# Substitutions in an antibody Fv against a Christiangramia histidine kinase

The target was a histidine kinase from Christiangramia, possibly a single domain of it: MLRQQEYILNTEEEFQQIESVKDQLKDLHENGNFFHFSLQTLELIRRFNNLYIEYFEKGNESASNFNQLVIISNNLETHLVREN

The starting Fv, with its heavy chain (HC) and light chain (LC) each numbered sequentially: VH: QVELVQSGAEVKKPGESLKISCKGSGYTFTSRGIGWVRQAPGKGLEWMGIIFPKTGITRYSPSFQGQVTISADKSISTAYLQWSSLKASDTAMYYCATMPVFFDGLDYWGQGTLVTVSS VL: DIALTQPASVSGSPGQSITISCTGTSSDVGDYLGVSWYQQHPGKAPKLMIYDDSYRASGVSNRFSGSKSGNTASLTISGLQAEDEADYYCSSFLVSLEIDVFGGGTKLTVL

This is the structural model for those sequences.
Amino acid sequence: MLRQQEYILNTEEEFQQIESVKDQLKDLHENGNFFHFSLQTLELIRRFNNLYIEYFEKGNESASNFNQLVIISNNLETHLVREN
Amino acid sequence: QVELVQSGAEVKKPGESLKISCKGSGYTFTSRGIGWVRQAPGKGLEWMGIIFPKTGITRYSPSFQGQVTISADKSISTAYLQWSSLKASDTAMYYCATMPVFFDGLDYWGQGTLVTVSS
Amino acid sequence: DIALTQPASVSGSPGQSITISCTGTSSDVGDYLGVSWYQQHPGKAPKLMIYDDSYRASGVSNRFSGSKSGNTASLTISGLQAEDEADYYCSSFLVSLEIDVFGGGTKLTVL
Repeated sequence: MLRQQEYILNTEEEFQQIESVKDQLKDLHENGNFFHFSLQTLELIRRFNNLYIEYFEKGNESASNFNQLVIISNNLETHLVREN
Repeated sequence: QVELVQSGAEVKKPGESLKISCKGSGYTFTSRGIGWVRQAPGKGLEWMGIIFPKTGITRYSPSFQGQVTISADKSISTAYLQWSSLKASDTAMYYCATMPVFFDGLDYWGQGTLVTVSS
Repeated sequence: DIALTQPASVSGSPGQSITISCTGTSSDVGDYLGVSWYQQHPGKAPKLMIYDDSYRASGVSNRFSGSKSGNTASLTISGLQAEDEADYYCSSFLVSLEIDVFGGGTKLTVL
């Protein structure tokens, strides 16, 4: 019960985190406000964008792709706060 | 479907001003950057600069900074490339192209505008 | 000296594979971010073939593949066809200067 409940809550929080990062990147791109980021952050943005498209737009909904999206989203959140 | 339609060919004399246009349709105009690319006759592609219509932020290649003005009017989904004083060396084909929401190449291209500057 | 260097020309026979290189001239490894490849037939606008080093643009044949190692990107065309005869350009974002650049272009001839 706790394990199922915790899993469900973590998954929903993970989806919300991914969508939050996606929305932030969309704004940065549309505003043209991304040229100043470090190479490391720009590479994380590229990886996120490609995995997001694979998972949500192409429907390649593997657990591996989702787990990588979660990891990259957390890394990006840190870098976006630091470099904005 | 994303479409970029550019203004027609221009024949000009040195010293004249010129403003060429690139009208976007089939997508939300403010969702993509619009880049400008020059190709002199028989030569390769040169990246000139880009505008992000949502904010009006522009970025120019150093070779073109101060040589041209890139602008947009988002109310009519149109980007512009402008010279205040044309030179014979400005003779070239000029393309506009979109940069997609995620920062990757130039995916949709206009048909090009040939600008000829001669006496 | 902020350029992407491509061979001026390459050639191959129908059915063969060819590779076009694109090498950054910056001394800093990784200064170039995300390589794109464009095909241009005479009198036509360029067409995006590959973006972000290795992703094919929509509708592009899987005969076209891209890769990148260090400061060198490669476009490989397998099963060469007469219609592949065109000019090919690489492009990349230069992080240090915050701009895009094109390579000088490569003319592919199919013999």

All structures and binding outcomes here were computed, and none was measured experimentally.

## Step 1: LC L33->D

LC L33, in CDR-L1, rested against target L42, E43 and R46. With aspartate there, computed binding was about level, and the starting design remained the incumbent, the best so far.

The aspartate formed a salt bridge with target R46 and touched target L39 and L42. However, HC P100 lost its hydrogen bond to target H29, and HC F103 left target F34 and L42, so gains and losses may have cancelled.

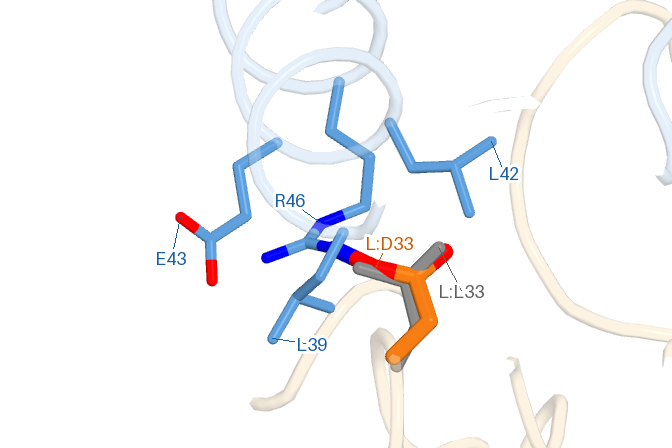
LC L33->D beside target L39, L42, E43 and R46, with the old side chain gray, the new one orange and target residues blue. Each close-up shows one of several predicted models, with close polar atoms joined by dashes; the discussion ignores those that don't recur across predictions.

## Step 2: LC G34->D

LC G34, in CDR-L1, only grazed target R46 before becoming aspartate. The variant was predicted to bind far worse and was dropped.

No reliable pose emerged to explain this. The site may lack room for a side chain, or the loop may need glycine's flexibility.

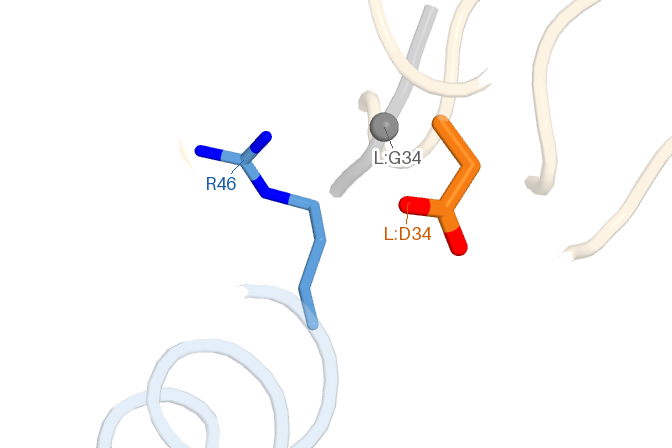
LC G34->D near target R46.

## Step 3: HC K54->G and HC V101->I

HC K54, in CDR-H2, made a salt bridge with target E30, while HC V101, in CDR-H3, brushed target H29. Changing them to glycine and isoleucine made the modelled interaction much weaker, so the incumbent stayed.

The Fv could not be placed with confidence. Loss of the lysine's charge was a plausible cause, but this step could not separate the substitutions.

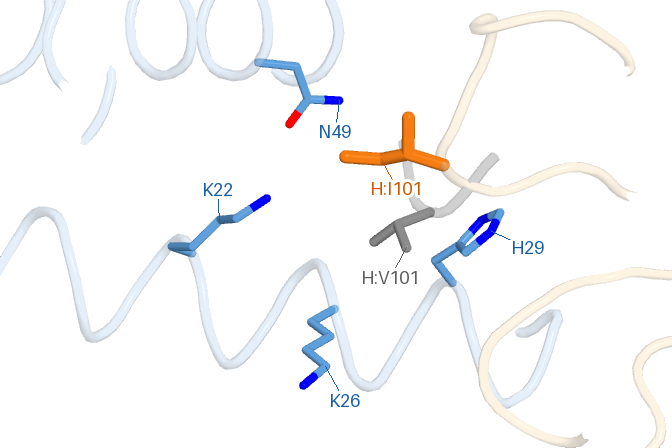
HC V101->I with target K22, K26, H29 and N49.

## Step 4: HC F52->S

Serine replaced HC F52, whose ring reached from CDR-H2 to target loop residues N31, G32, F34 and F35. Computed binding fell sharply, and phenylalanine was retained.

The variant had no dependable pose. A small polar side chain probably could not replace the broad surface that the ring offered this loop.

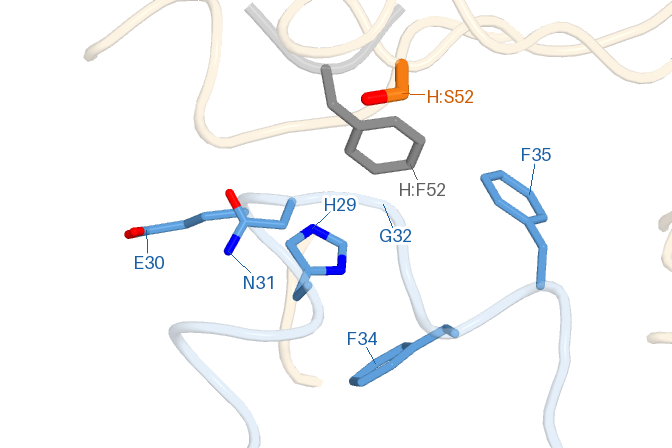
HC F52->S among target H29, E30, N31, G32, F34 and F35.

## Step 5: HC T55->S and HC F102->L

HC T55, in CDR-H2, touched target N31 and hydrogen-bonded to its backbone. HC F102, in CDR-H3, skimmed target H29 and N49. The variant with serine and leucine came out ahead in the prediction and became the incumbent.

Serine preserved the threonine's contacts. HC L102 packed against target F34 and made backbone hydrogen bonds to target H29 and N49. Elsewhere, HC K54 gained a salt bridge with target D27, HC F103 traded target F34 for R46, and LC D52 settled against target N50. The smaller leucine may have let CDR-H3 sit closer, although neither substitution was tested alone.

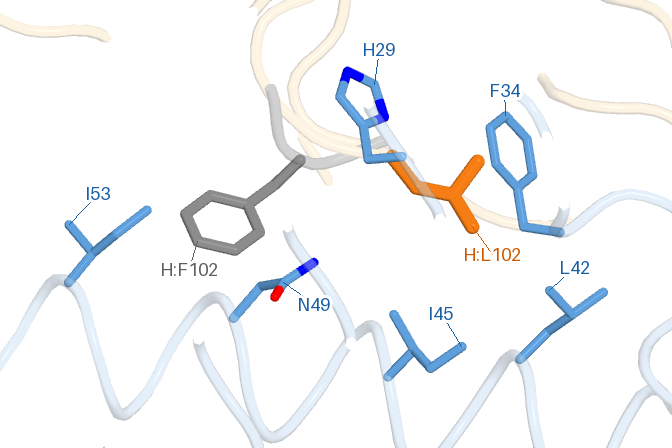
HC F102->L with target H29, F34, L42, I45, N49 and I53.

## Step 6: HC F52->L and LC L33->I

HC F52 now covered target H29 through G32, plus F34 and F35, and LC L33 met target L39, L42, E43 and R46. Substituting leucine and isoleucine, respectively, left the design far behind in the prediction, and neither was kept.

There was no trustworthy pose to inspect. As in step 4, removing the aromatic ring was a likely cause, though the LC substitution may have contributed.

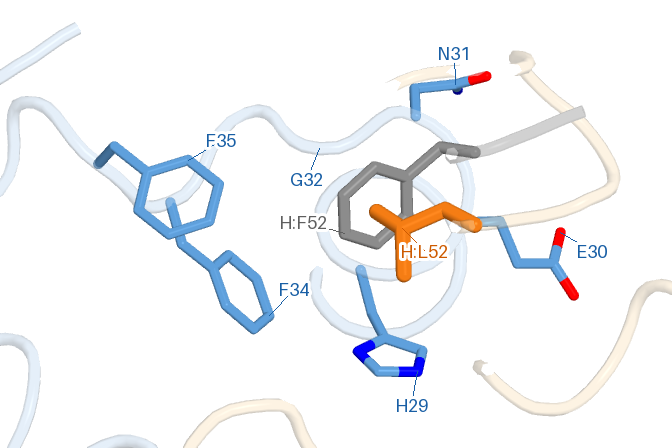
HC F52->L facing target H29 through G32, F34 and F35.

## Step 7: HC K54->G

HC K54, now paired with target D27 and E30, was changed to glycine on its own. The modelled interaction became far weaker, and the incumbent stood.

The binding geometry was uncertain. Glycine removed a positive charge facing acidic side chains and may also have loosened CDR-H2. This substitution could have been enough to account for step 3.

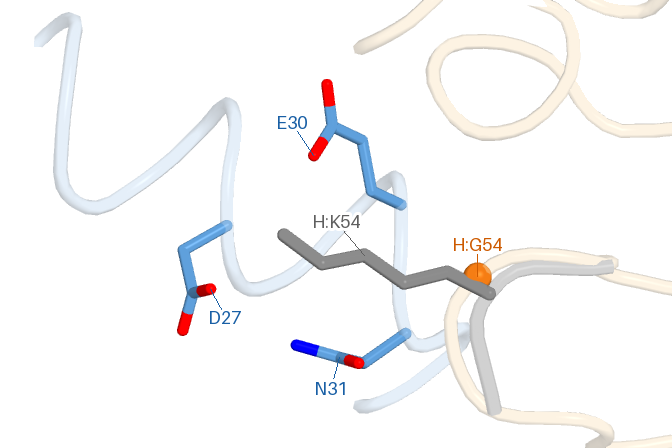
HC K54->G, laid onto the earlier design's pose, near target D27, E30 and N31.

## Step 8: HC R59->V and LC Y51->H

Valine replaced HC R59, a CDR-H2 residue lying against target F35. Histidine replaced framework residue LC Y51, which lightly touched target N50, I53 and K58. Computed binding dropped steeply, and both were discarded.

Without a credible pose, the cause stayed open. Valine may have been too short to reach target F35, or histidine may have filled the tyrosine's place poorly.

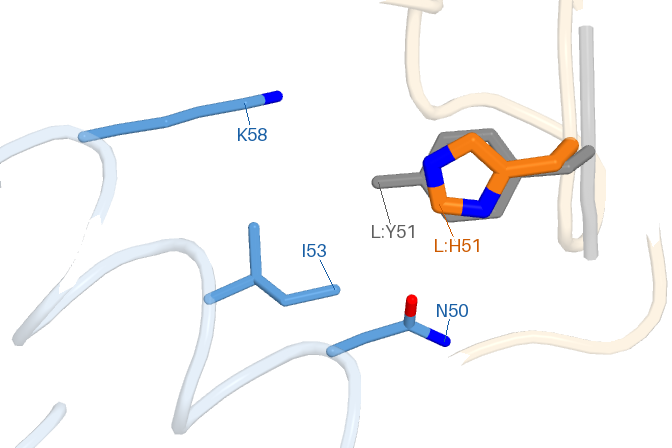
LC Y51->H beside target N50, I53 and K58.

## Step 9: LC E98->L

LC E98, in CDR-L3, also leaned on target F35. The leucine variant was predicted to bind worse and was set aside.

Leucine still touched target F35, but LC F93 no longer did, and LC D52 lost its packing with target N50. A more hydrophobic side chain apparently disturbed its neighbours without adding a contact of its own.

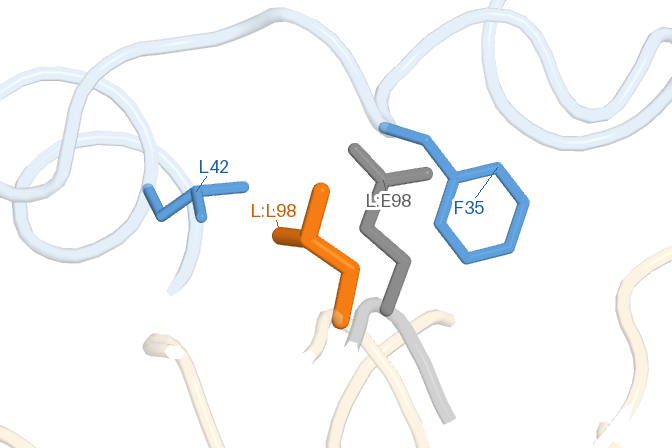
LC E98->L with target F35 and L42.

## Step 10: LC Y51->D

LC Y51, at the fringe of target N50, I53 and K58, was changed to aspartate. Computed binding went down, so tyrosine stayed.

Aspartate made no lasting target contact. Farther away, HC F52 lost target N31, and HC K54 lost its salt bridge with target D27. The bulky ring may have helped orient the Fv despite its slight direct contact.

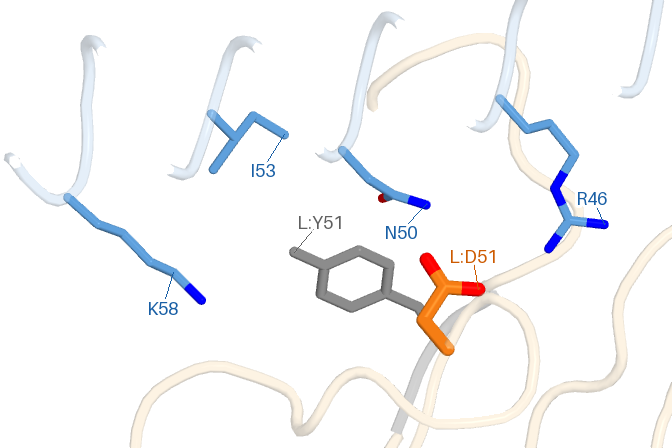
LC Y51->D near target R46, N50, I53 and K58.

## Step 11: HC F52->Q

Glutamine took the place of HC F52, which spanned target H29 through G32, F34 and F35. This variant trailed far behind in the prediction and was rejected.

Again the complex had no convincing arrangement. Glutamine is longer than serine but still polar, which suggested that the site favored a flat, hydrophobic face.

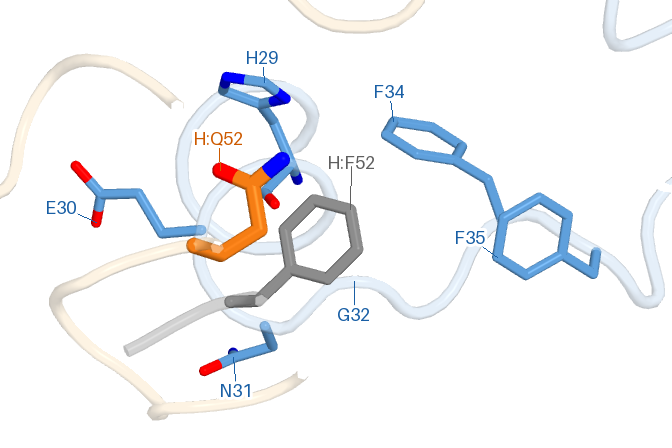
HC F52->Q among target H29 through G32, F34 and F35.

## Step 12: LC Y51->F

Phenylalanine removed just the hydroxyl from LC Y51, which bordered target N50, I53 and K58. Predicted binding was essentially unchanged, and the incumbent kept its place.

The new ring had no consistent target contact, and LC D52 lost its packing with target N50. Together with step 10, this implied that the ring mattered more than its hydroxyl.

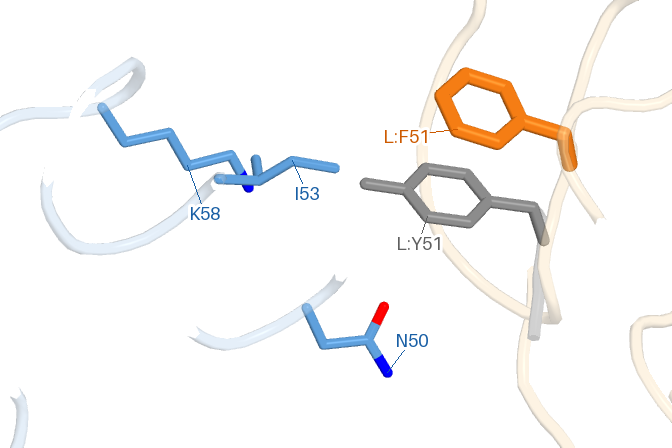
LC Y51->F with target N50, I53 and K58.

## Step 13: HC M99->I

HC M99, in CDR-H3, held target H29 through packing and a backbone hydrogen bond. Isoleucine left the modelled interaction about as strong as before and was not adopted.

It only glanced off target H29, so the methionine's contacts probably contributed little.

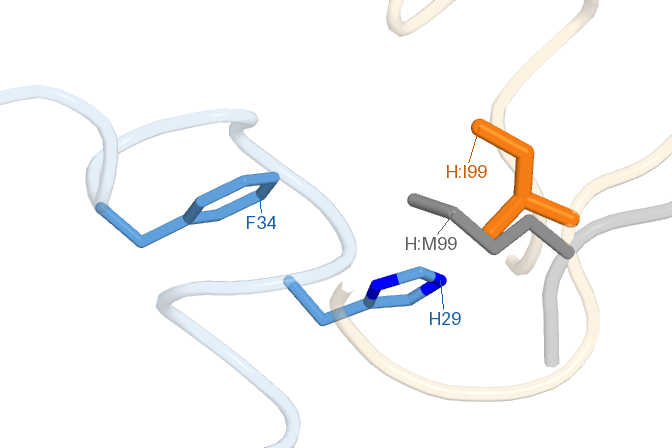
HC M99->I beside target H29 and F34.

## Step 14: LC D100->Y

LC D100, in CDR-L3, had no stable contact with the target. With tyrosine there, computed binding went up, and this variant became the incumbent.

The tyrosine packed against target F35, and LC F93 gained target L42, while HC M99 lost its packing with target H29 and LC D52 with target N50. Replacing an unengaged charge with an aromatic ring likely enclosed target F35 more fully.

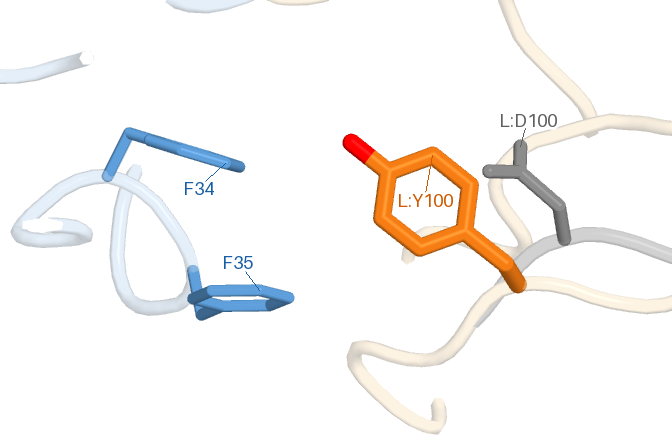
LC D100->Y near target F34 and F35.

## Step 15: LC D53->K and LC F93->L

LC D53, in CDR-L2, formed a salt bridge with target R46, and LC F93, in CDR-L3, contacted target F35 and L42. Introducing lysine and leucine weakened the modelled interaction, so neither was carried forward.

Lysine paired with target E43 instead, while leucine kept target F35 but lost L42. Either the exchanged salt bridge or the reduced packing could have been responsible.

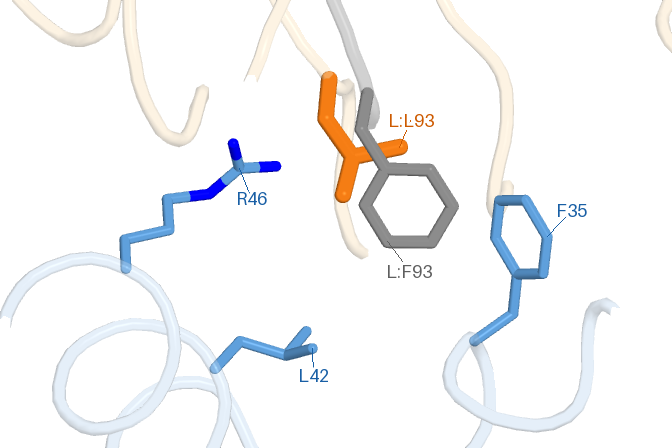
LC F93->L with target F35, L42 and R46.

## Step 16: HC K54->G

HC K54 still bridged to target D27 and E30 when glycine was tried in the incumbent carrying LC Y100. The result was predicted to bind far worse, and lysine remained.

Glycine held no persistent contact with the target. The added packing around target F35 apparently could not compensate for the missing salt bridges.

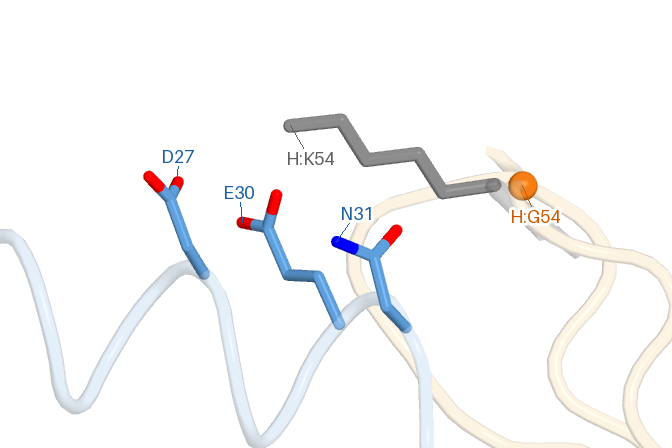
HC K54->G beside target D27, E30 and N31.

## Step 17: HC V101->F

HC V101, in marginal contact with target H29, was enlarged to phenylalanine. The modelled interaction got stronger, making this the incumbent.

The ring reached target L25, H29, I45 and N49, all in helices. It probably filled a partly hydrophobic space that valine was too short to occupy. Isoleucine in step 3 offered no fair comparison, because it came with HC K54->G.

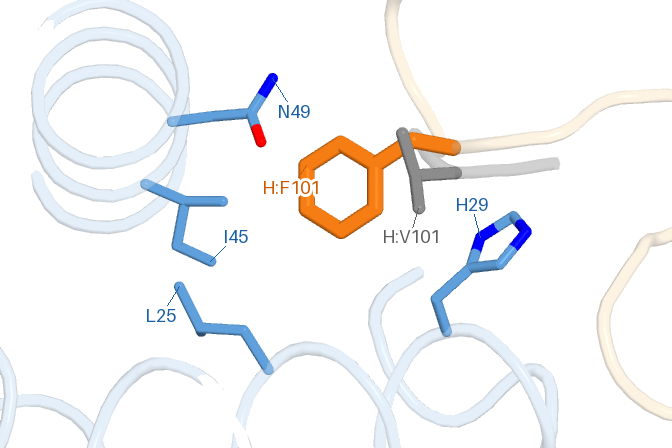
HC V101->F among target L25, H29, I45 and N49.

## Step 18: HC R59->F

Phenylalanine replaced HC R59, which lay against target F35. The variant came out behind in the prediction, and arginine was kept.

The ring also touched target F35, but LC F93 lost target L42. The contacts explained little beyond that, though arginine's positive charge may have suited the face of the target's aromatic ring.

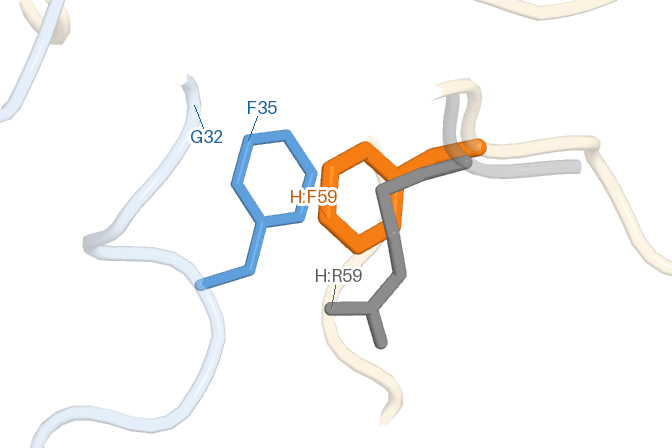
HC R59->F near target G32 and F35.

## The resulting design and what the predictions favored

The best design overall came from step 17: VH: QVELVQSGAEVKKPGESLKISCKGSGYTFTSRGIGWVRQAPGKGLEWMGIIFPKSGITRYSPSFQGQVTISADKSISTAYLQWSSLKASDTAMYYCATMPFLFDGLDYWGQGTLVTVSS VL: DIALTQPASVSGSPGQSITISCTGTSSDVGDYLGVSWYQQHPGKAPKLMIYDDSYRASGVSNRFSGSKSGNTASLTISGLQAEDEADYYCSSFLVSLEIYVFGGGTKLTVL

It carried HC T55->S, HC V101->F, HC F102->L and LC D100->Y. It was predicted to bind far better than the start, with moderate confidence in the modelled interface.

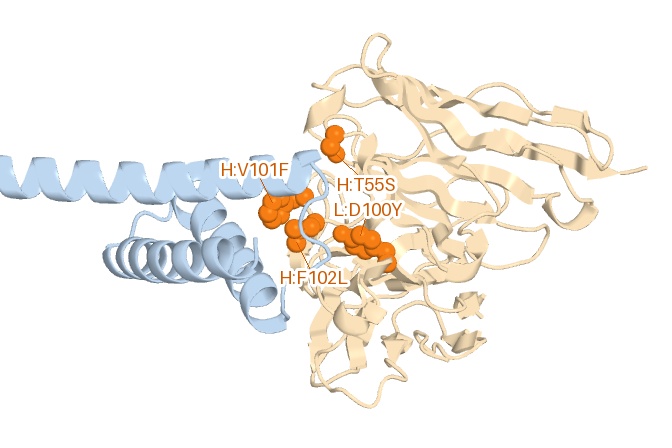
The whole final complex, with the target pale blue, the binder pale orange and side chains that differ from the start as orange spheres.

In CDR-H2, the predictions favored an aromatic HC F52 against the target's G32, F34 and F35 loop, and a positive HC K54 opposite target D27 and E30. They also favored rings where contact had been marginal or absent: HC F101 against target L25 and I45, and LC Y100 on target F35. HC S55 and HC L102 were supported only as a pair. Acidic LC D52 and D53 stayed paired with target R46, though neither was tested alone.

The clearest things to avoid were removing the ring at HC 52, replacing HC K54 with glycine and putting aspartate at LC G34. LC 51 accepted tyrosine or phenylalanine but disfavored aspartate, while LC L33->D and HC M99->I were tolerated. Hydrophobicity alone was a poor guide around target F35, where computed binding was better with charged HC R59 and LC E98 than with phenylalanine and leucine in their places.